# Fitting a minibinder to a Clostridium macro domain

The target is a macro domain-containing protein from Clostridium, and the sequence used here may be just one domain of it.

Target sequence: MELIEKKMNLFEVDDKYYLAHCISADCTTDSRSMGRGIVVEFNKRFDMKNKIREFYGKTTVKIGDVALIGRVFNLITKGKYYGKPTYLSFSIMLEELKSQVVENNIKYLAIPKIGCGLDRLSWGRVREMIKETFQDVDIKILVCSL

Starting binder, an 86-residue miniprotein: NDIVIEAMDEVRDIHANFAEYSDKSLIKMHQQIAKILKDPKVVKHFTRDELKEIHSKTKELIKMVKHPEVKALAIEFKDVALEKIN

A model of the two together, with the target as the first chain:
């Protein structure tokens, strides 16, 4: 695997890149969910809140789920929009993401500093967790920050 | 100790948000924390009060879990926590 960090707009990457963002399990049941941070831009550009609702239907959204919709991975890392993930719940989500990346033969993934900002995890720790999880995967991971 | 802090955070999060965790995630999380409690180099850094909290919160979780495999793992995990208190 290769991980590159760049100062750039995540939404301006080449269309070959799959994207990811962290959301809460209440994303389909609480009108206040997906209301702050980068998830707002994902919802604006991809109609993501509605697409997630369609994807799950009557199935309950769960912490640790990864929902691939189009080219966007929706990473379920916490229960409530106002909560925050644990490092262990984040690691379980990363293993599920790895499984789906391998299953779908995905070679290009562009992400923000997932788990950071409002979620309050340390980027240094999360970056090392990503490197460890994906070390045996043939993938290019581009980390975009402004 | 970061491992202790992370394990306690996870036990507390599962207890508070158990309904939002998938059965697959609950299985993995209990297995991971049990592995931490079974490692003598790590378990020595838990206080007795932290081990009692793990035991108490897991007992409460067992009453709410419906899935047989998750319940069986939670019972095993509860027993590991109790053993380390003693």
């Amino acid at each position: 695997m290769e991980l590159i960090e760049k100062k750039m707009n995540l939404f301006e990457v080449d269309d070959k890149y799959y994207l990811a963002h962290c959301i809460s399990a209440d994303c389909t049941t609480d009108s206040r969910s997906m209301g702050r941070g980068i998830v707002v831009e994902f919802n604006k550009r991809f109609d993501m809140k509605n697409k997630i609702r369609e994807f799950y239907g009557k199935t309950t959204v769960k912490i640790g789920d990864v929902a691939l919709i189009g080219r966007v991975f929706n990473l379920i890392t916490k229960g409530k929009y106002y909560g925050k993930p644990t490092y262990l719940s984040f690691s379980i989500m990363l293993e599920e993401l790895k499984s789906q990346v391998v299953e779908n033969n995905i070679k290009y993934l562009a992400i923000p500093k997932i788990g950071c900002g409002l979620d309050r995890l340390s980027w240094g720790r999360v970056r090392e967790m990503i490197k460890e999880t994906f070390q045996d995967v043939d993938i290019k991971i581009l980390v975009c920050s402004l | 100790n970061d491992i202790v802090i992370e394990a306690m955070d996870e036990v507390r999060d599962i207890h508070a948000n158990f309904a939002e965790y998938s059965d697959k995630s609950l299985i993995k999380m209990h297995q991971q924390i049990a592995k931490i409690l079974k490692d003598p180099k790590v378990v020595k850094h838990f206080t007795r009060d932290e081990l009692k909290e793990i035991h108490s919160k897991t007992k409460e979780l067992i009453k709410m879990v419906k899935h047989p495999e998750v319940k069986a793992l939670a019972i095993e995990f509860k027993d590991v926590a109790l053993e380390k208190i003693n």

The site on the target combines a loop and strand running from Lys62 to Asp65, a stretch from Gly79 to Glu96 that passes from loop into helix, and another helix around Arg125. The binder faces it with helix 1, helix 2 and the loop between them.

All structures and binding effects here are model predictions, so experiments might show something different. Each candidate makes one swap in the template, the best design so far, which at first is the starting binder. Swaps and residues belong to the binder unless identified as the target's.

## The loop and its border with helix 2

Is the S22F candidate predicted to hold the target more tightly?

Result: Seemingly not; its grip loosens sharply. Ser22 rests against target Lys62, but with phenylalanine there, the binder has no reliable placement. A bulky ring may not fit this turn.

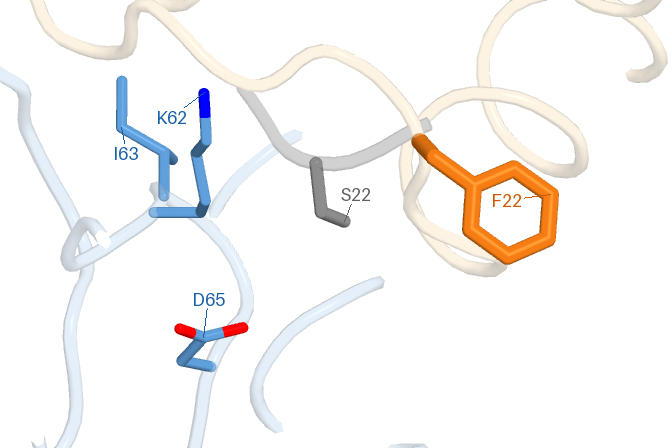
S22F is laid onto the earlier design's pose, with the old side chain in gray, the new one in orange and target Lys62, Ile63 and Asp65 in blue. Throughout, dashed lines are the polar contacts of just the one model drawn; the text follows the consensus of the predictions, so the two can differ.

What is the expected affinity change for S25Q?

Result: A large decrease. Ser25, in helix 2, hydrogen-bonds to the backbone of target Ile63, and the swap leaves the binding arrangement uncertain. Glutamine can form hydrogen bonds too, but is probably too long for this one.

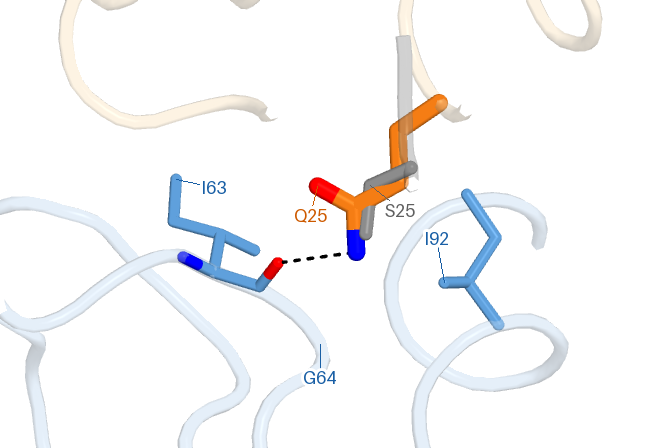
S25Q is shown with target Ile63, Gly64 and Ile92.

## Along helix 1

Will D13R let the binder engage the target more strongly?

Result: No, about as strongly, by prediction. Arginine keeps the contact that Asp13 makes with target Thr86 and adds a hydrogen bond to the backbone of target Lys84. Other contacts come and go without a net benefit, so the template keeps Asp13.

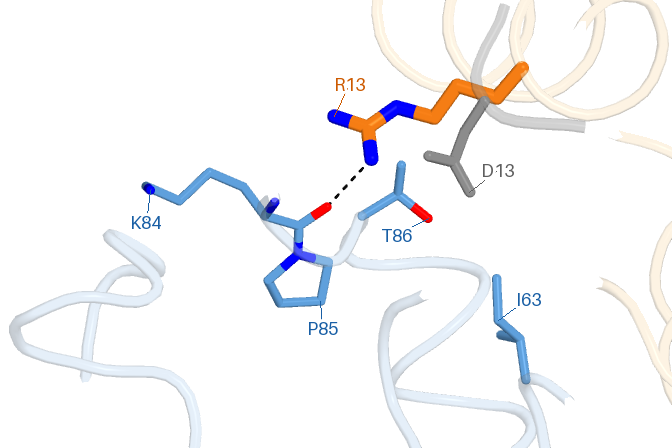
D13R appears with target Ile63, Lys84, Pro85 and Thr86.

Does E10I tighten the modelled grip?

Result: Seemingly not; it becomes far looser. Glu10 hydrogen-bonds to target Thr86 and lies against target Leu88, whereas the isoleucine candidate finds no convincing fit. Isoleucine branches right next to the backbone and may crowd this spot.

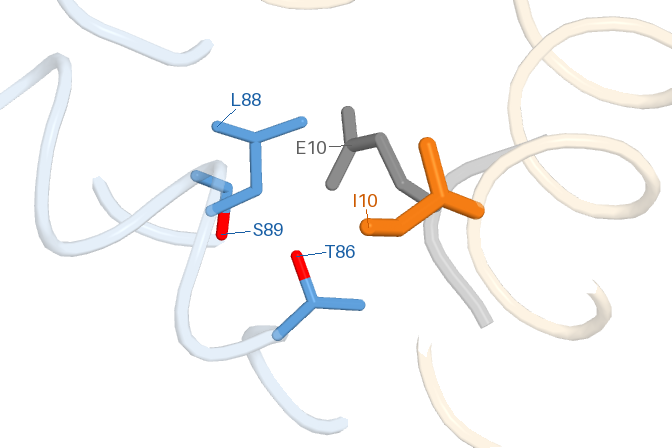
E10I is drawn beside target Thr86, Leu88 and Ser89.

How is affinity expected to change with E6I?

Result: Hardly at all. Glu6 leans on target Tyr87 and forms a salt bridge with target Arg125. Isoleucine gives up the bridge but still touches the tyrosine, suggesting that nonpolar contact can suffice here. The swap is not kept.

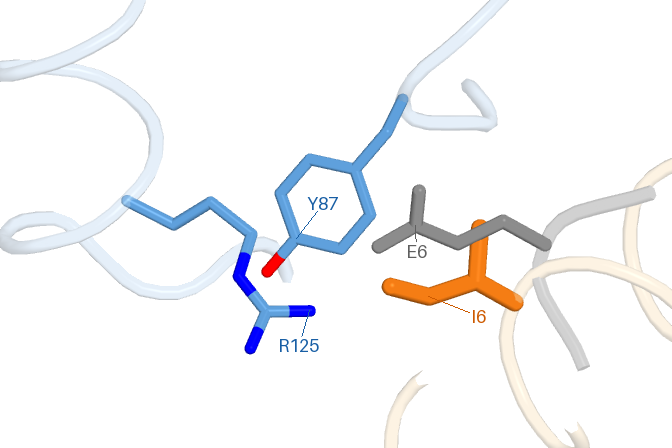
E6I is shown with target Tyr87 and Arg125.

Will D2R strengthen the predicted engagement?

Result: Yes, and D2R joins the template. Asp2 has no lasting contact with the target, while the longer arginine reaches target Arg125. Like charges usually repel, but arginines can stack their flat ends, which may help here. Elsewhere, Ser22 gains a backbone-to-backbone hydrogen bond with target Ile63, and Ile33 meets target Leu88, so the benefit may be partly indirect.

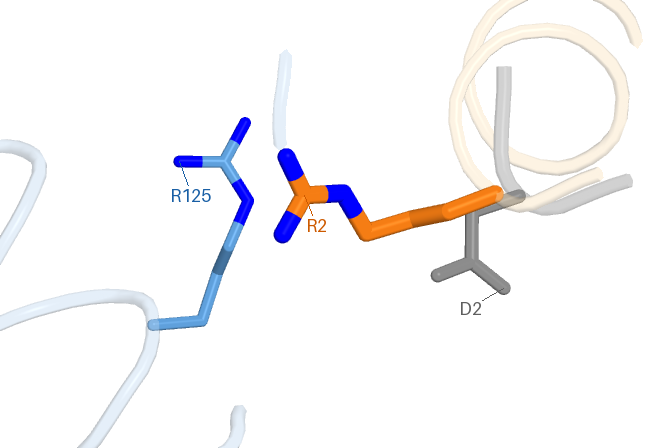
D2R appears next to target Arg125.

Does the E6G candidate hold on more tightly?

Result: Seemingly not; its computed grip weakens greatly. Glycine removes the side chain that meets target Tyr87 and Arg125, and no dependable complex emerges. Since isoleucine is tolerated in the starting binder, lost packing or a floppier helix is a likelier cause than lost charge.

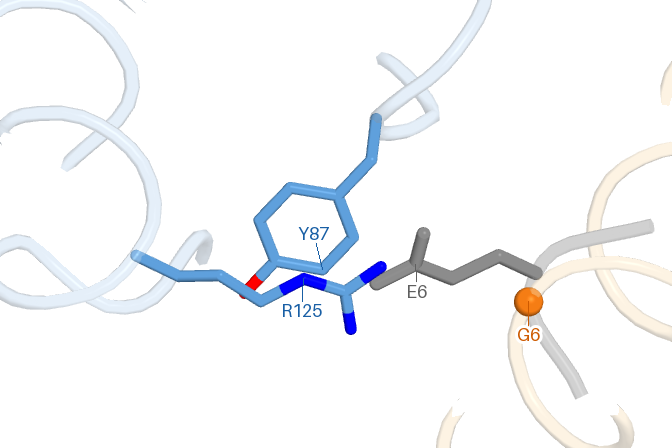
E6G is drawn with target Tyr87 and Arg125.

## Around the turn between the helices

What is the expected affinity change for K24L?

Result: A decrease. Lys24, in helix 2, forms a salt bridge with target Glu96, while uncharged leucine finds no consistent partner. Ser22 and Ser25 also lose hydrogen bonds to target Ile63, so the bridge may help seat the whole turn.

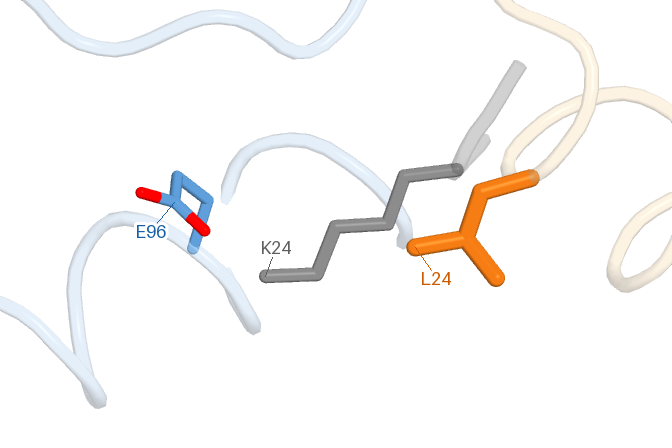
K24L is shown with target Glu96.

Will Y21D make the modelled interaction stronger?

Result: No, far weaker. Tyr21 sits in the loop against target Ile63, and with aspartate the binder's position becomes unclear. A short, charged side chain is probably a poor substitute for a ring beside this hydrophobic residue.

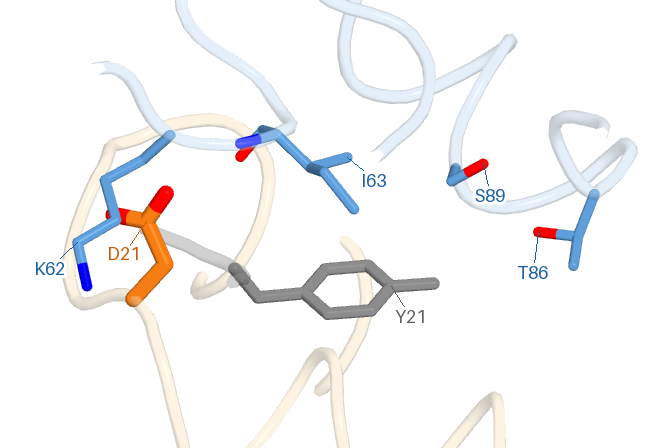
Y21D is laid onto the earlier design's pose, with target Lys62, Ile63, Thr86 and Ser89.

Is A19Y predicted to give a tighter hold?

Result: Seemingly not; the hold loosens. Near the end of helix 1, alanine and tyrosine both hydrogen-bond through their backbone to target Lys62, and the ring adds no contact. Tyr21 now touches target Ser89, but Ser22 loses its backbone bond to target Ile63, hinting that the turn shifts.

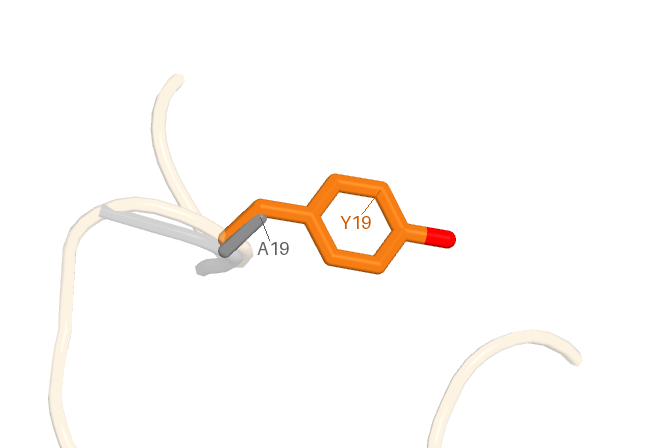
A19Y is shown with no target residue close enough to draw.

What should S22Q do to computed affinity?

Result: Lower it. Glutamine still touches target Lys62, but the hydrogen bonds from positions 22 and 25 to target Ile63 disappear, and contacts along helix 2 rearrange. Together with S22F, this suggests that the turn needs a small residue at position 22.

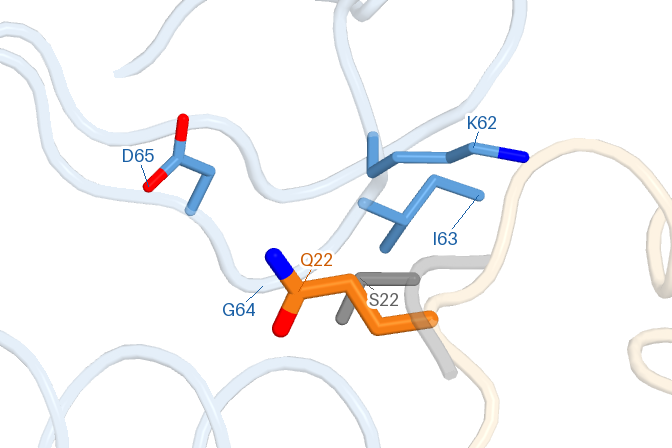
S22Q appears with target Lys62, Ile63, Gly64 and Asp65.

## The helix faces beside target Leu88

Will E10A let the binder engage more strongly?

Result: Yes, far more strongly in the prediction, and the template takes E10A alongside D2R. Alanine gives up glutamate's hydrogen bond and packing with target Thr86 but still touches target Leu88, while Tyr21 gains contact with target Ser89. A methyl group may let helix 1 settle without burying a charge. Isoleucine is also nonpolar yet fares badly here, so small size seems important.

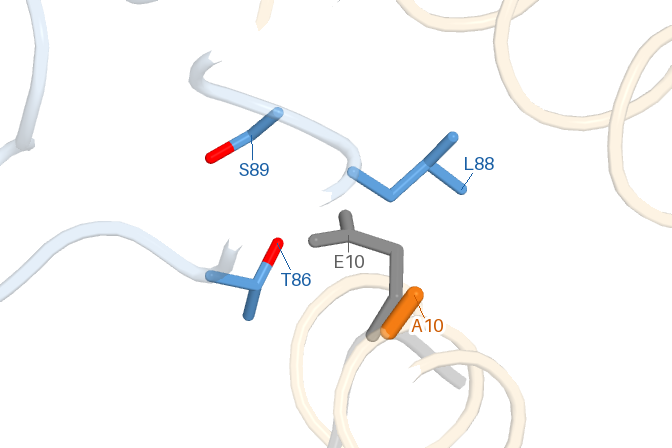
E10A is drawn with target Thr86, Leu88 and Ser89.

Does M29V tighten the predicted grip?

Result: Seemingly not; it slackens greatly. From helix 2, Met29 spans target Leu88, Ser89 and Ile92, of which valine reaches only Ile92. Ser22 also loses its hydrogen bonding to target Ile63. Methionine's long, flexible chain probably fills a space that short, branched valine cannot.

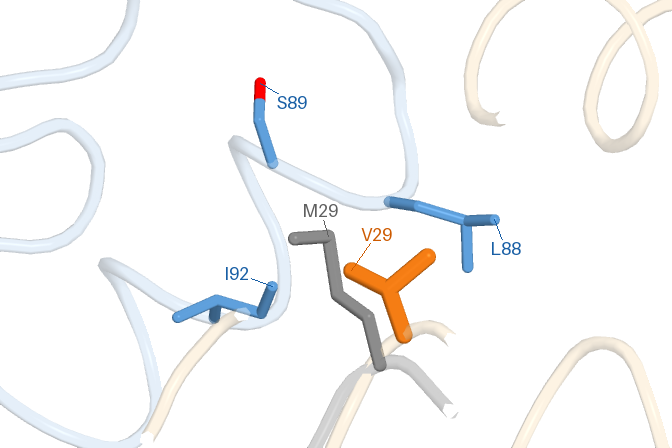
M29V is shown with target Leu88, Ser89 and Ile92.

What is the expected affinity change for I33L?

Result: An increase, and I33L is carried forward. Both side chains rest on target Leu88, so the contacts do not explain the gain. Leucine generally suits helices better than isoleucine and may steady helix 2.

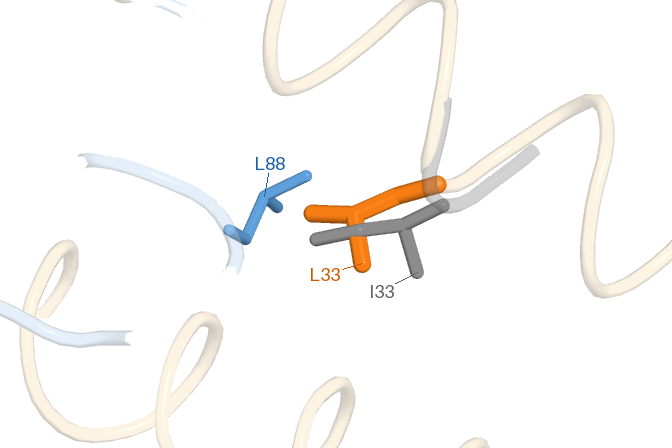
I33L appears beside target Leu88.

## Side chains beside target Ile63

Will Y21W strengthen the modelled engagement?

Result: No, it becomes much weaker. Tryptophan touches target Ile63 and Ser89, just as tyrosine does. However, Ser22 loses a hydrogen bond to target Ile63, and distant Arg2 loses the salt bridge it makes with target Glu128 in this template. With new contacts appearing at Asp9 and Glu20, the larger ring may be tilting the binder.

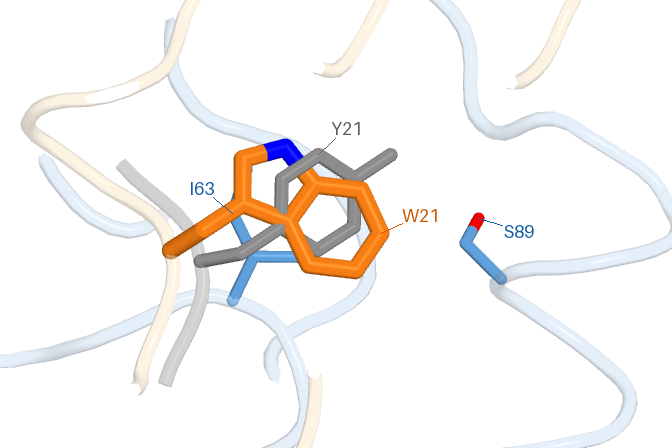
Y21W is drawn with target Ile63 and Ser89.

Does the E20F candidate hold the target more tightly?

Result: Seemingly not; its predicted grip loosens. At the end of helix 1, Glu20 touches target Ile63, shares a backbone hydrogen bond with it and forms a salt bridge with target Lys80. Phenylalanine trades the bridge for packing against target Ala25, Gly79 and Lys80. Its bulk may displace the binder's loop, since Tyr21 leaves target Ser89 and Ser22 stops bonding to target Ile63.

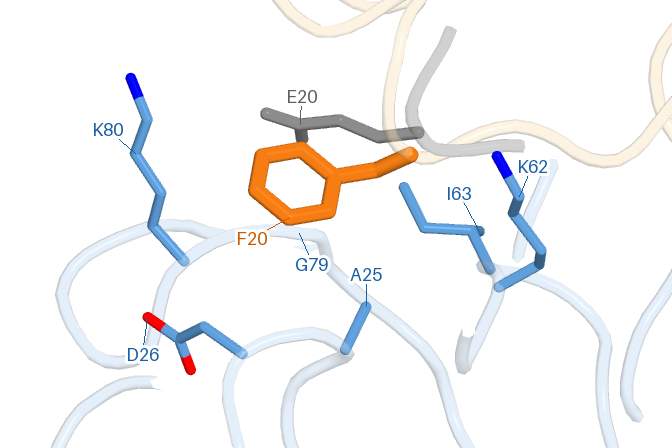
E20F is shown with target Ala25, Ile63, Gly79 and Lys80 among its neighbours.

How is affinity expected to change with E20S?

Result: Not appreciably, so the template keeps Glu20. Serine preserves the backbone bond and packing with target Ile63, losing only the bridge to target Lys80. That bridge appears dispensable, which points to bulk as the trouble with phenylalanine.

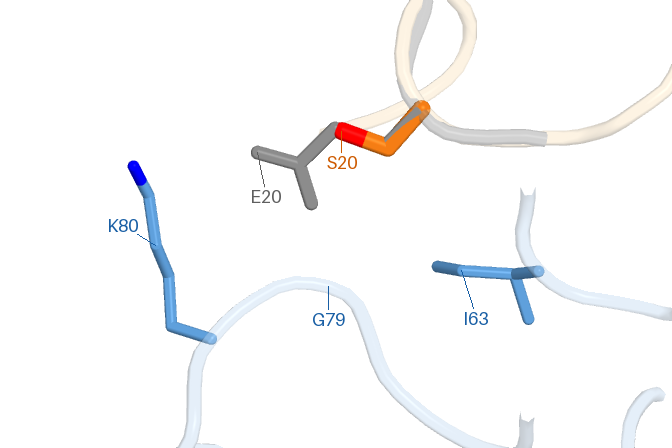
E20S appears with target Ile63, Gly79 and Lys80.

## The whole interface

The best design overall combines D2R, E10A and I33L. It ranks far above the starting binder, and its interface is predicted with confidence.

Final sequence: NRIVIEAMDAVRDIHANFAEYSDKSLIKMHQQLAKILKDPKVVKHFTRDELKEIHSKTKELIKMVKHPEVKALAIEFKDVALEKIN

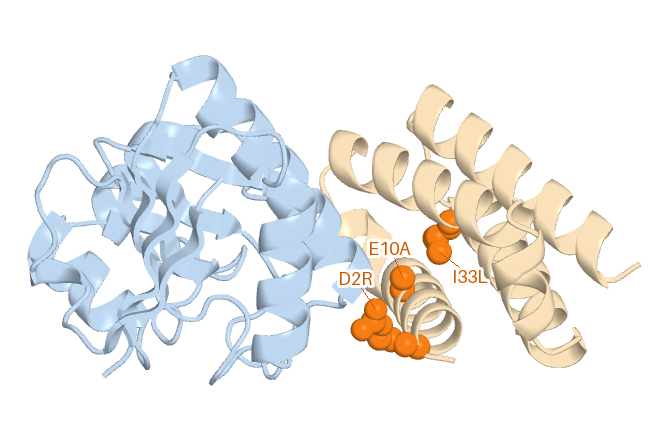
The final complex shows the target in pale blue and the binder in pale orange, with the side chains changed by D2R, E10A and I33L as orange spheres.

## What this target wants from a binder

The predictions favor a closely fitted nonpolar surface over target Leu88, Ser89 and Ile92: small alanine at binder position 10, long methionine at 29 and leucine at 33. At each of these helical positions, the tested side chain that branches next to the backbone, isoleucine or valine, does less well.

They also favor a compact turn that hydrogen-bonds to the backbone of target Ile63. That means serines at binder positions 22 and 25, and tyrosine at 21 in preference to either aspartate or the larger tryptophan. Added bulk at 19, 20, 22 or 25 is best avoided, even when it brings extra contacts.

Charge matters selectively. The predictions prefer Lys24 opposite target Glu96, and Arg2 near target Arg125 and Glu128, while binder position 13 accepts either charge. Positions 6 and 20 can give up their salt bridges, apparently as long as 6 keeps a side chain against target Tyr87 and 20 stays slim enough to leave the turn undisturbed.